The target is phosphoribosylformylglycinamidine synthase subunit PurS from Thermanaerovibrio.

Target sequence: MNYQISALIFPKRGVLDTQGRAVMGTLVEMGFRSVRDVSVGRFVRLSIEAEDQASALSTARRICQELLANELIEDFSLKEGDLSL

Starting binder sequence: GELVPLADIEEAIRNGNSSPEYEKIRAVLKFFAKQYNIDYDELVKNSVYDPEEKILYLKSKGLAVKVKFPQ

Here is the predicted structure of the unmutated complex.
Amino acid sequence: MNYQISALIFPKRGVLDTQGRAVMGTLVEMGFRSVRDVSVGRFVRLSIEAEDQASALSTARRICQELLANELIEDFSLKEGDLSL
Amino acid sequence: GELVPLADIEEAIRNGNSSPEYEKIRAVLKFFAKQYNIDYDELVKNSVYDPEEKILYLKSKGLAVKVKFPQ
Repeated sequence: MNYQISALIFPKRGVLDTQGRAVMGTLVEMGFRSVRDVSVGRFVRLSIEAEDQASALSTARRICQELLANELIEDFSLKEGDLSL
Repeated sequence: GELVPLADIEEAIRNGNSSPEYEKIRAVLKFFAKQYNIDYDELVKNSVYDPEEKILYLKSKGLAVKVKFPQ
């Protein structure tokens, strides 16, 4: 069965996020005073063949840990479906 | 807290059930659509807002962005 899993990958807290800082600067210059912070990362949608949801999530976690995220400077979060954190 | 889909925020604004908070969220989403040349409807479909943490999560293709608003 195919499971759709979304991965969000962002810089860890305290790691320099140059894209986020640049976008934040542009937002402030344009007058967006209500924006306190911007972080820029990657969104990866995975379609995983698995026996069940738990197996699909385990596979997705392994893919994130071993391939997609640099564990030294990035965190990732997983959610089944199109909406995730 | 519950995540609010951006589609619900758009519907609320369209139906006159908006707020200053929702208007600011939509304005930021429109900014990102224009700046990254992303279809606005695609961002609405893929984005969510956390009203407890005041964080907008927007997603399209390979891009993910977190935008923090004041408490």

Every structure and effect described here comes from computational prediction, and none is measured.

The first candidate mutates the binder's glycine 62 to arginine and phenylalanine 69 to proline. Gly62 forms a backbone hydrogen bond with target Phe43, while Phe69 only grazes target residues 34 to 36. Predicted affinity falls far below that of the starting design, which is kept. No reliable bound arrangement emerges, perhaps because proline distorts the binder's third strand, which pairs with a target strand.

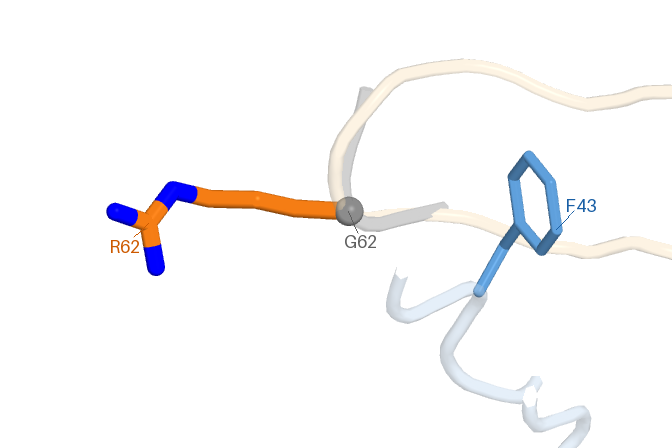
Glycine 62 to arginine beside target Phe43, with the old residue gray, the new orange and the target blue. The close-ups each come from a single predicted structure, whose polar contacts are dashed; some don't hold up in repeat predictions, and the text doesn't count them.

Next come lysine 59 to isoleucine and lysine 61 to glycine. Lys59, on the binder's second strand, rests against target Leu8 and Phe43, and Lys61 brushes the latter from a loop. Predicted binding is enhanced, and both mutations are carried forward. Ile59 lies against target Phe43 and Leu83. A nonpolar side chain may suit this patch, or glycine may ease the turn, but their effects cannot be separated.

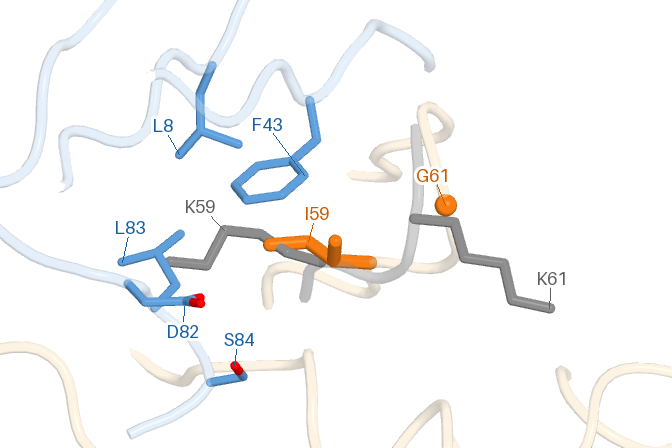
Lysine 59 to isoleucine and lysine 61 to glycine, with target Leu8, Phe43 and Leu83.

Tyrosine 57 to lysine and lysine 66 to asparagine alter strand residues that both touch target Phe10, with Tyr57 also reaching target Leu8 and Lys66 target Ser39. The computed outcome is essentially no change, so neither is adopted. Lys57 has no lasting contact, but Asn66 retains target Phe10 and the backbone bond to Ser39, which may be enough.

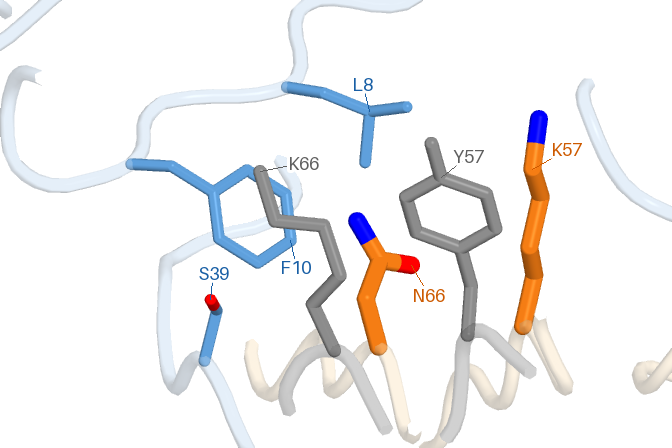
Tyrosine 57 to lysine and lysine 66 to asparagine, with target Leu8, Phe10 and Ser39.

Leucine 3 to lysine changes a loop residue touching target Lys79, while isoleucine 59 to lysine restores the original residue beside target Phe43 and Leu83. Predicted affinity roughly equals that of the best design so far, which stands. Lys3 meets target Leu85, and Lys59 meets target Phe43 and Ser84, near the like charge of Arg45. New contacts from the binder's second helix may offset any repulsion.

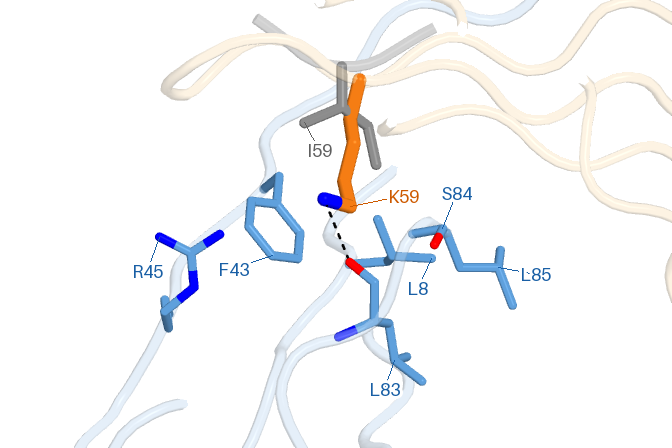
Isoleucine 59 to lysine, with target Phe43, Arg45, Leu83 and Ser84.

Here glutamine 35 to leucine and valine 48 to phenylalanine are examined. Gln35, on the binder's second helix, skims target Thr26, and Val48, on its first strand, touches target Leu83. Modelled binding is little affected, and both are set aside. Phe48 additionally reaches target Leu8, but Leu35 finds no steady partner and binder Lys68 stops packing against target Arg36, so gains and losses may cancel.

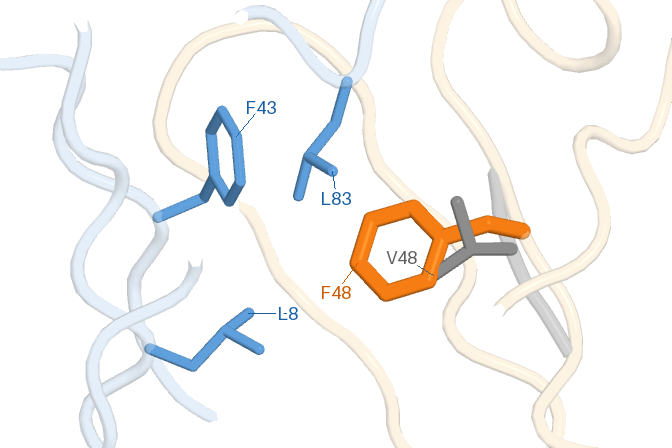
Valine 48 to phenylalanine, with target Leu8, Phe43 and Leu83.

The next candidate combines lysine 24 to glutamine with glycine 62 to glutamate. Lys24, on the binder's second helix, grazes target Phe32 and Ser34, and Gly62 bonds to the backbone of target Phe43. The predicted outcome is an improvement, and both are carried forward. Gln24 hydrogen-bonds to target Ser34, while Glu62 preserves the backbone bond. The added polar contact is a plausible cause, though neither mutation is tested alone.

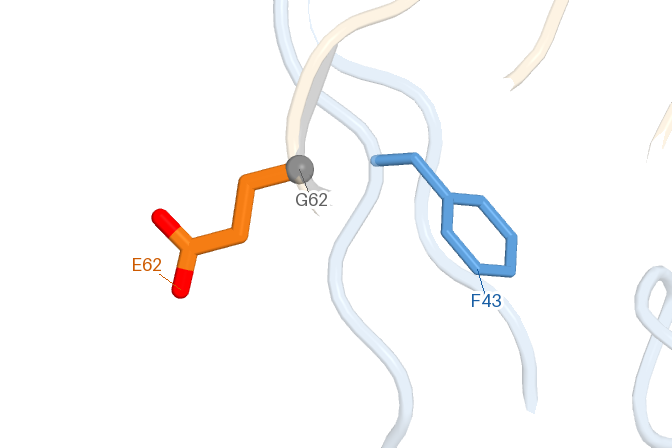
Glycine 62 to glutamate, with target Phe43.

Asparagine 46 to threonine affects a third-helix residue touching target Ser84, and isoleucine 59 to glutamate puts a charge beside target Phe43 and Leu83. Expected affinity trails the best design so far by a wide margin, and the pair is dropped. Thr46 keeps its contact, while Glu59 gains a salt bridge to target Arg45 but leaves Leu83. The bridge may not repay the cost of stripping water from a carboxylate.

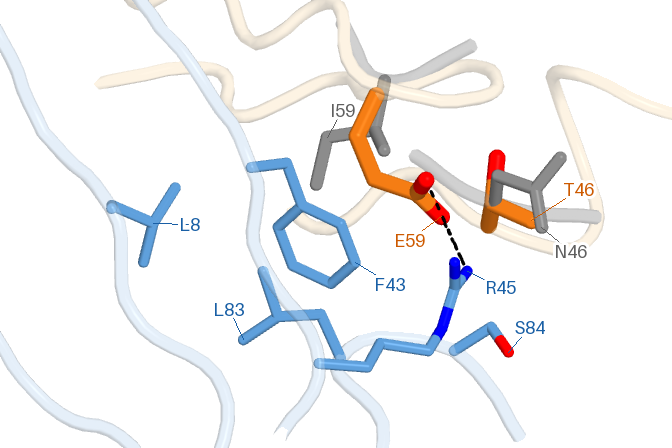
Asparagine 46 to threonine and isoleucine 59 to glutamate, with target Phe43, Arg45, Leu83 and Ser84.

Glycine 61 to isoleucine is examined with alanine 64 to threonine. Gly61 brushes target Phe43, whereas Ala64, on the binder's third strand, nestles against target Phe10, Arg42 and Phe43 and bonds to the Gly41 backbone. Predicted binding is greatly diminished, and neither is kept. Ile61 has no stable contact, Thr64 loses target Phe10, and binder Glu62 loses its backbone bond. Extra bulk, a stiffer turn or both may displace the strand.

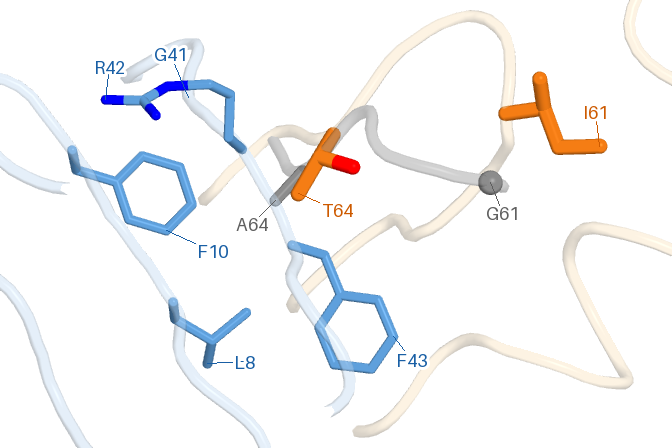
Glycine 61 to isoleucine and alanine 64 to threonine, with target Phe10, Gly41, Arg42 and Phe43.

Valine 65 to alanine and valine 67 to methionine lie further along that strand, where Val65 touches target Val40 and Val67 touches target Val35 and Val38. The computed result is a large loss, and the candidate is discarded. The binder cannot be placed with confidence. Valines favor strand geometry and pack well against other valines, so both shape and fit probably suffer.

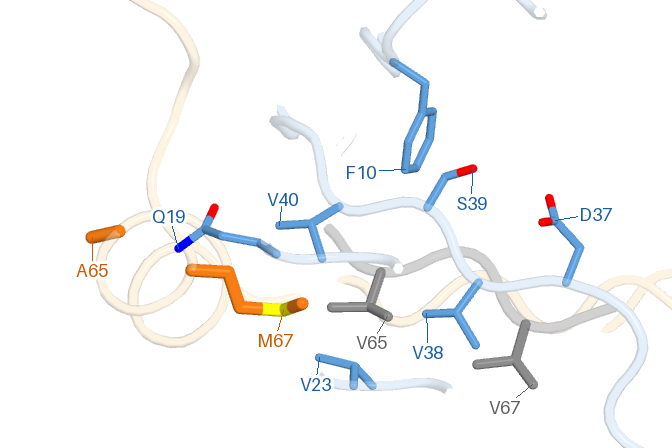
Valine 65 to alanine and valine 67 to methionine, overlaid on the earlier pose with target Val38 and Val40.

On the binder's second helix, glutamine 35 to phenylalanine replaces a residue with no steady partner, and tyrosine 36 to phenylalanine one that grazes target Val23. Predicted affinity about matches the best design so far, which is retained. Both rings meet target Val23, and Phe35 also reaches target Thr26, but binder Ala27 loses target Phe32. The helix may simply trade one contact for another.

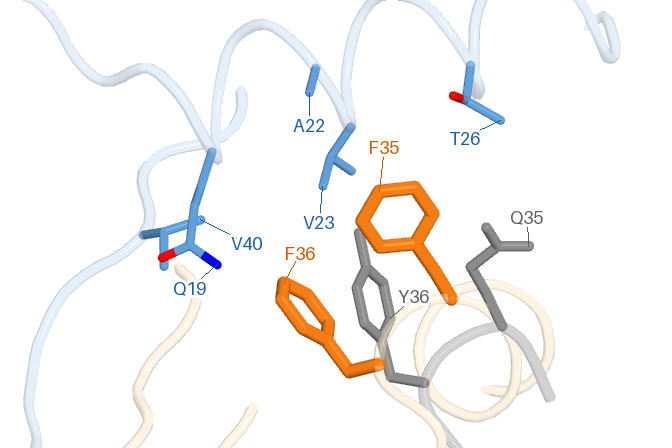
Glutamine 35 and tyrosine 36 to phenylalanine, with target Val23 and Thr26.

Now valine 67 to serine is paired with lysine 68 to aspartate. Val67 sits against target Val35 and Val38, while Lys68 lies along target Arg36 and bonds to the backbone there and at Asp37. Modelled binding is sharply reduced, and both are rejected. No dependable complex is predicted. Serine gives up nonpolar packing, and aspartate, a poor strand former, may also be repelled by target Asp37.

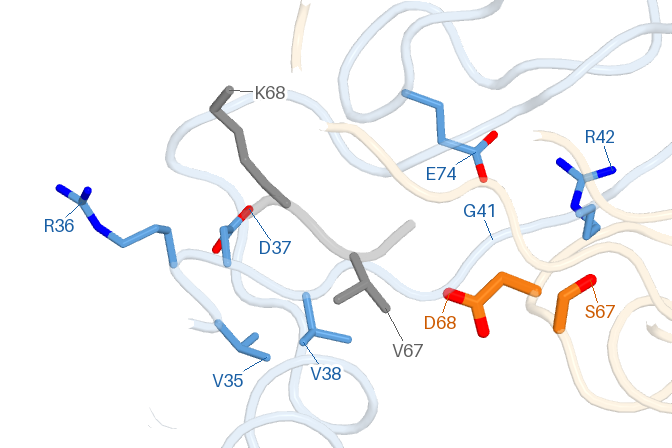
Valine 67 to serine and lysine 68 to aspartate, overlaid on the earlier pose with target Val35, Arg36, Asp37 and Val38.

Phenylalanine 31 to arginine comes with tyrosine 57 to histidine. From the binder's second helix, Phe31 contacts target Thr26, Leu27, Met30 and Phe32, while binder Tyr57 covers target Leu8 and Phe10. The predicted outcome is a loss, so neither stays. Arg31 holds only target Met30 and Phe32, and His57 scarcely reaches target Leu8. Thinner coverage of these largely nonpolar patches is the likely cost.

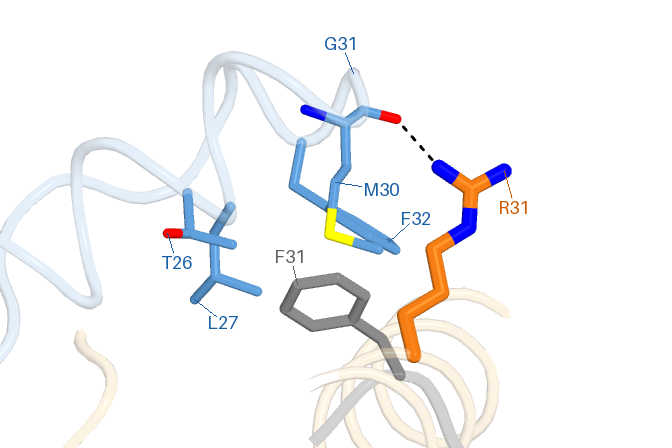
Phenylalanine 31 to arginine, with target Thr26, Leu27, Met30 and Phe32.

Valine 48 to isoleucine and leucine 63 to isoleucine alter strand residues in light contact, the former with target Leu83 and the latter with target Val40, Gly41 and Phe43. Computed affinity is about level with the best design so far, which stands. Ile48 skims target Leu83 and Ile63 target Gly41, suggesting that conservative swaps matter little at such marginal contacts.

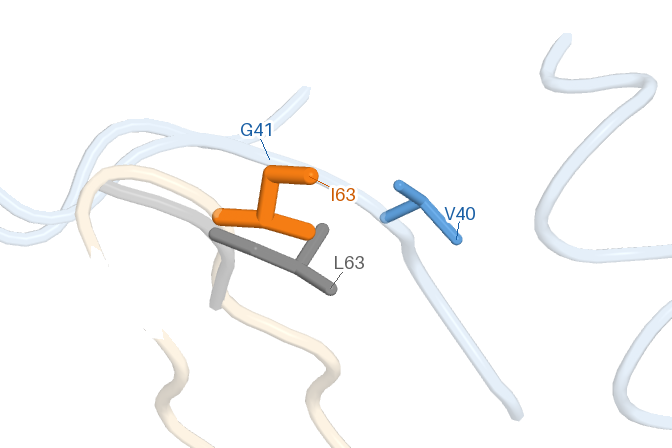
Leucine 63 to isoleucine, with target Val40 and Gly41.

Here the mutations are phenylalanine 32 to tyrosine and alanine 64 to aspartate. Binder Phe32 grazes target Val23, and Ala64 fits against target Phe10, Arg42 and Phe43. Predicted binding is much weakened, and the pair is dropped. No convincing placement is found. Burying a charge beside aromatic rings is a likely penalty, although the tyrosine could contribute.

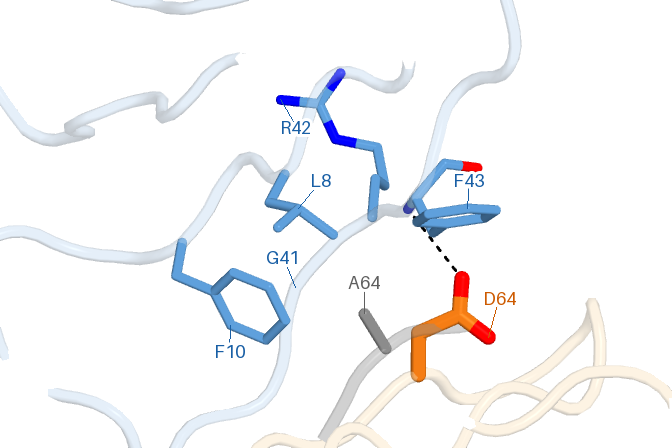
Alanine 64 to aspartate, with target Phe10, Gly41, Arg42 and Phe43.

Alanine 64 to proline and phenylalanine 69 to tyrosine both fall on the third strand, where Ala64 bonds to target Gly41 and Phe69 brushes target residues 34 to 36. The modelled outcome is a severe loss, and neither is adopted. The bound arrangement becomes uncertain. Proline lacks a backbone amide hydrogen, so it probably interrupts the strand pairing.

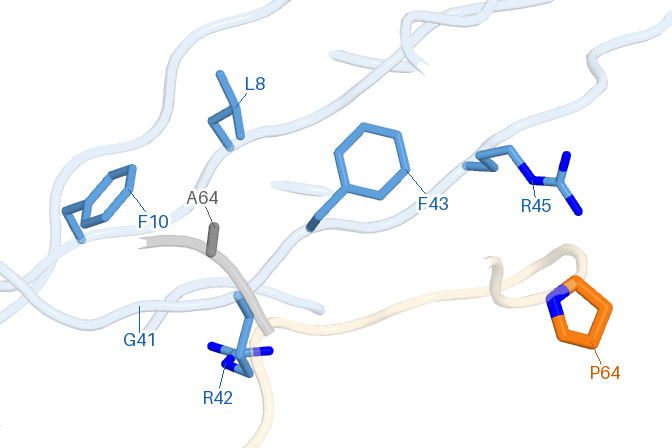
Alanine 64 to proline, overlaid on the earlier pose with target Phe10, Gly41 and Phe43.

Asparagine 46 to histidine changes the residue against target Ser84, and alanine 64 to asparagine the one against target Phe10, Arg42 and Phe43. Predicted affinity lags far behind the best design so far, which is kept. His46 retains its contact, and Asn64 still bonds to target Gly41 but loses both aromatic partners. Binder Glu62 and Val65 also lose their contacts, as in the Thr64 candidate, which suggests crowding at position 64.

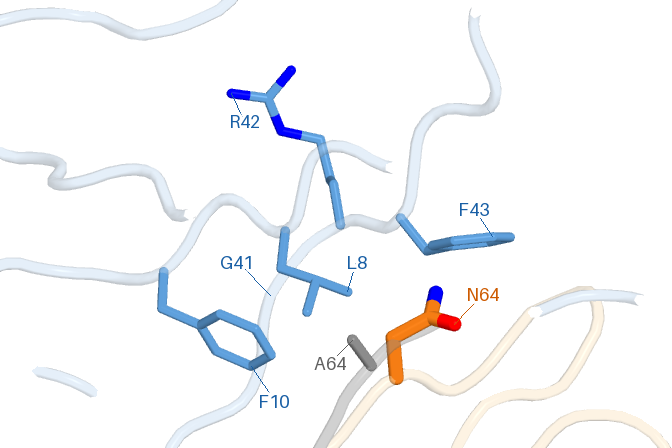
Alanine 64 to asparagine, with target Phe10, Gly41, Arg42 and Phe43.

Phenylalanine 31 to tyrosine is examined alongside tyrosine 36 to isoleucine. Phe31 lies against target Thr26, Leu27, Met30 and Phe32, and binder Tyr36 just reaches target Val23. Computed binding is diminished, so both are left behind. Tyr31 keeps the same partners, Ile36 has none that persists, and binder Leu3 loses target Lys79. These small shifts do not clearly explain the decline.

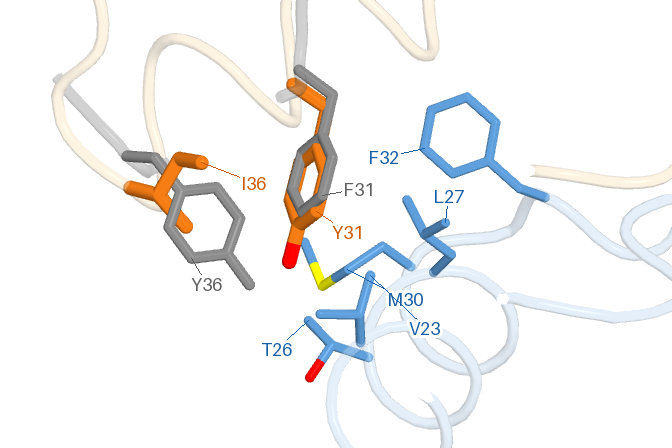
Phenylalanine 31 to tyrosine and tyrosine 36 to isoleucine, with target Val23, Thr26, Leu27, Met30 and Phe32.

Isoleucine 59 to lysine is joined by lysine 66 to leucine. Ile59 touches target Phe43 and Leu83, and Lys66 touches target Phe10 and Ser39. The predicted outcome is a large loss, and neither is kept. Lys59 holds the same partners, Leu66 keeps its backbone bond to target Ser39 but no longer packs there, and binder Tyr57 loses target Phe10. Since Lys59 is tolerated in an earlier candidate, leucine or the combination may be responsible.

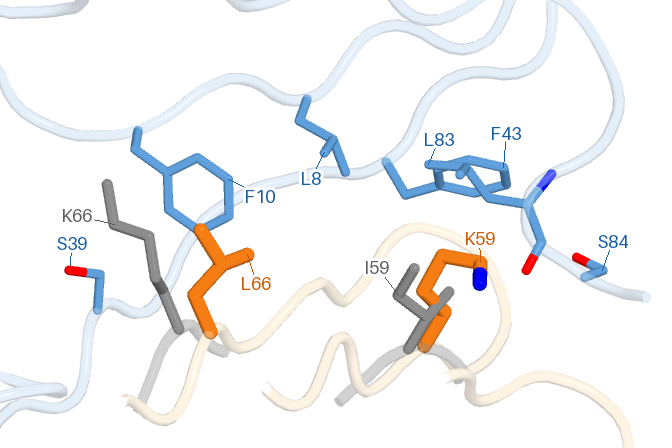
Isoleucine 59 to lysine and lysine 66 to leucine, with target Phe10, Ser39, Phe43 and Leu83.

The best design overall carries lysine 24 to glutamine, lysine 59 to isoleucine, lysine 61 to glycine and glycine 62 to glutamate. It is predicted to bind better than the starting design, with a confidently modelled interface.

Final binder sequence: GELVPLADIEEAIRNGNSSPEYEQIRAVLKFFAKQYNIDYDELVKNSVYDPEEKILYLISGELAVKVKFPQ

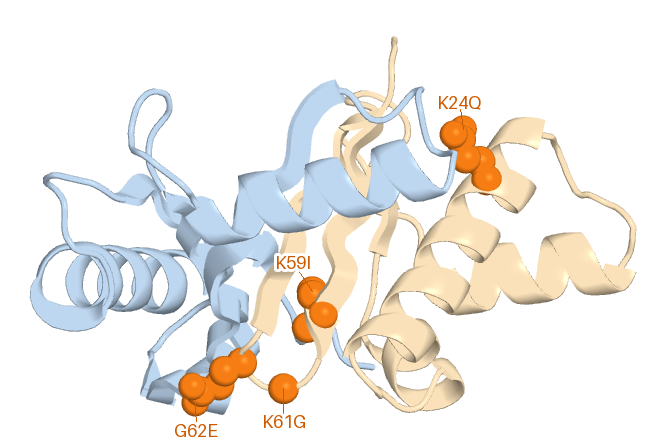
The final complex, with the target pale blue, the binder pale orange and the mutated side chains as orange spheres.

The predictions favor, above all, a binder strand and adjoining loop that pair with the target's Arg36 to Phe43 stretch through backbone bonds from binder positions 62, 64, 66 and 68. Along the binder strand they prefer a small alanine at 64 and valines at 65 and 67, facing the target's own valines. Position 66 accepts polar lysine or asparagine. Every candidate that replaces Ala64 or Val67, or puts proline or aspartate in this strand, fares far worse, although each carries a second mutation.

Around that core, the predictions favor phenylalanine at binder position 31 against the target helix, and isoleucine at 59 together with glycine at 61 near target Phe43. They also favor glutamine at 24, bonding to target Ser34, together with glutamate at 62. Candidates with arginine or tyrosine at 31, or glutamate at 59, are disfavored, and more hydrophobic side chains at 35, 36 and 48 bring no predicted gain.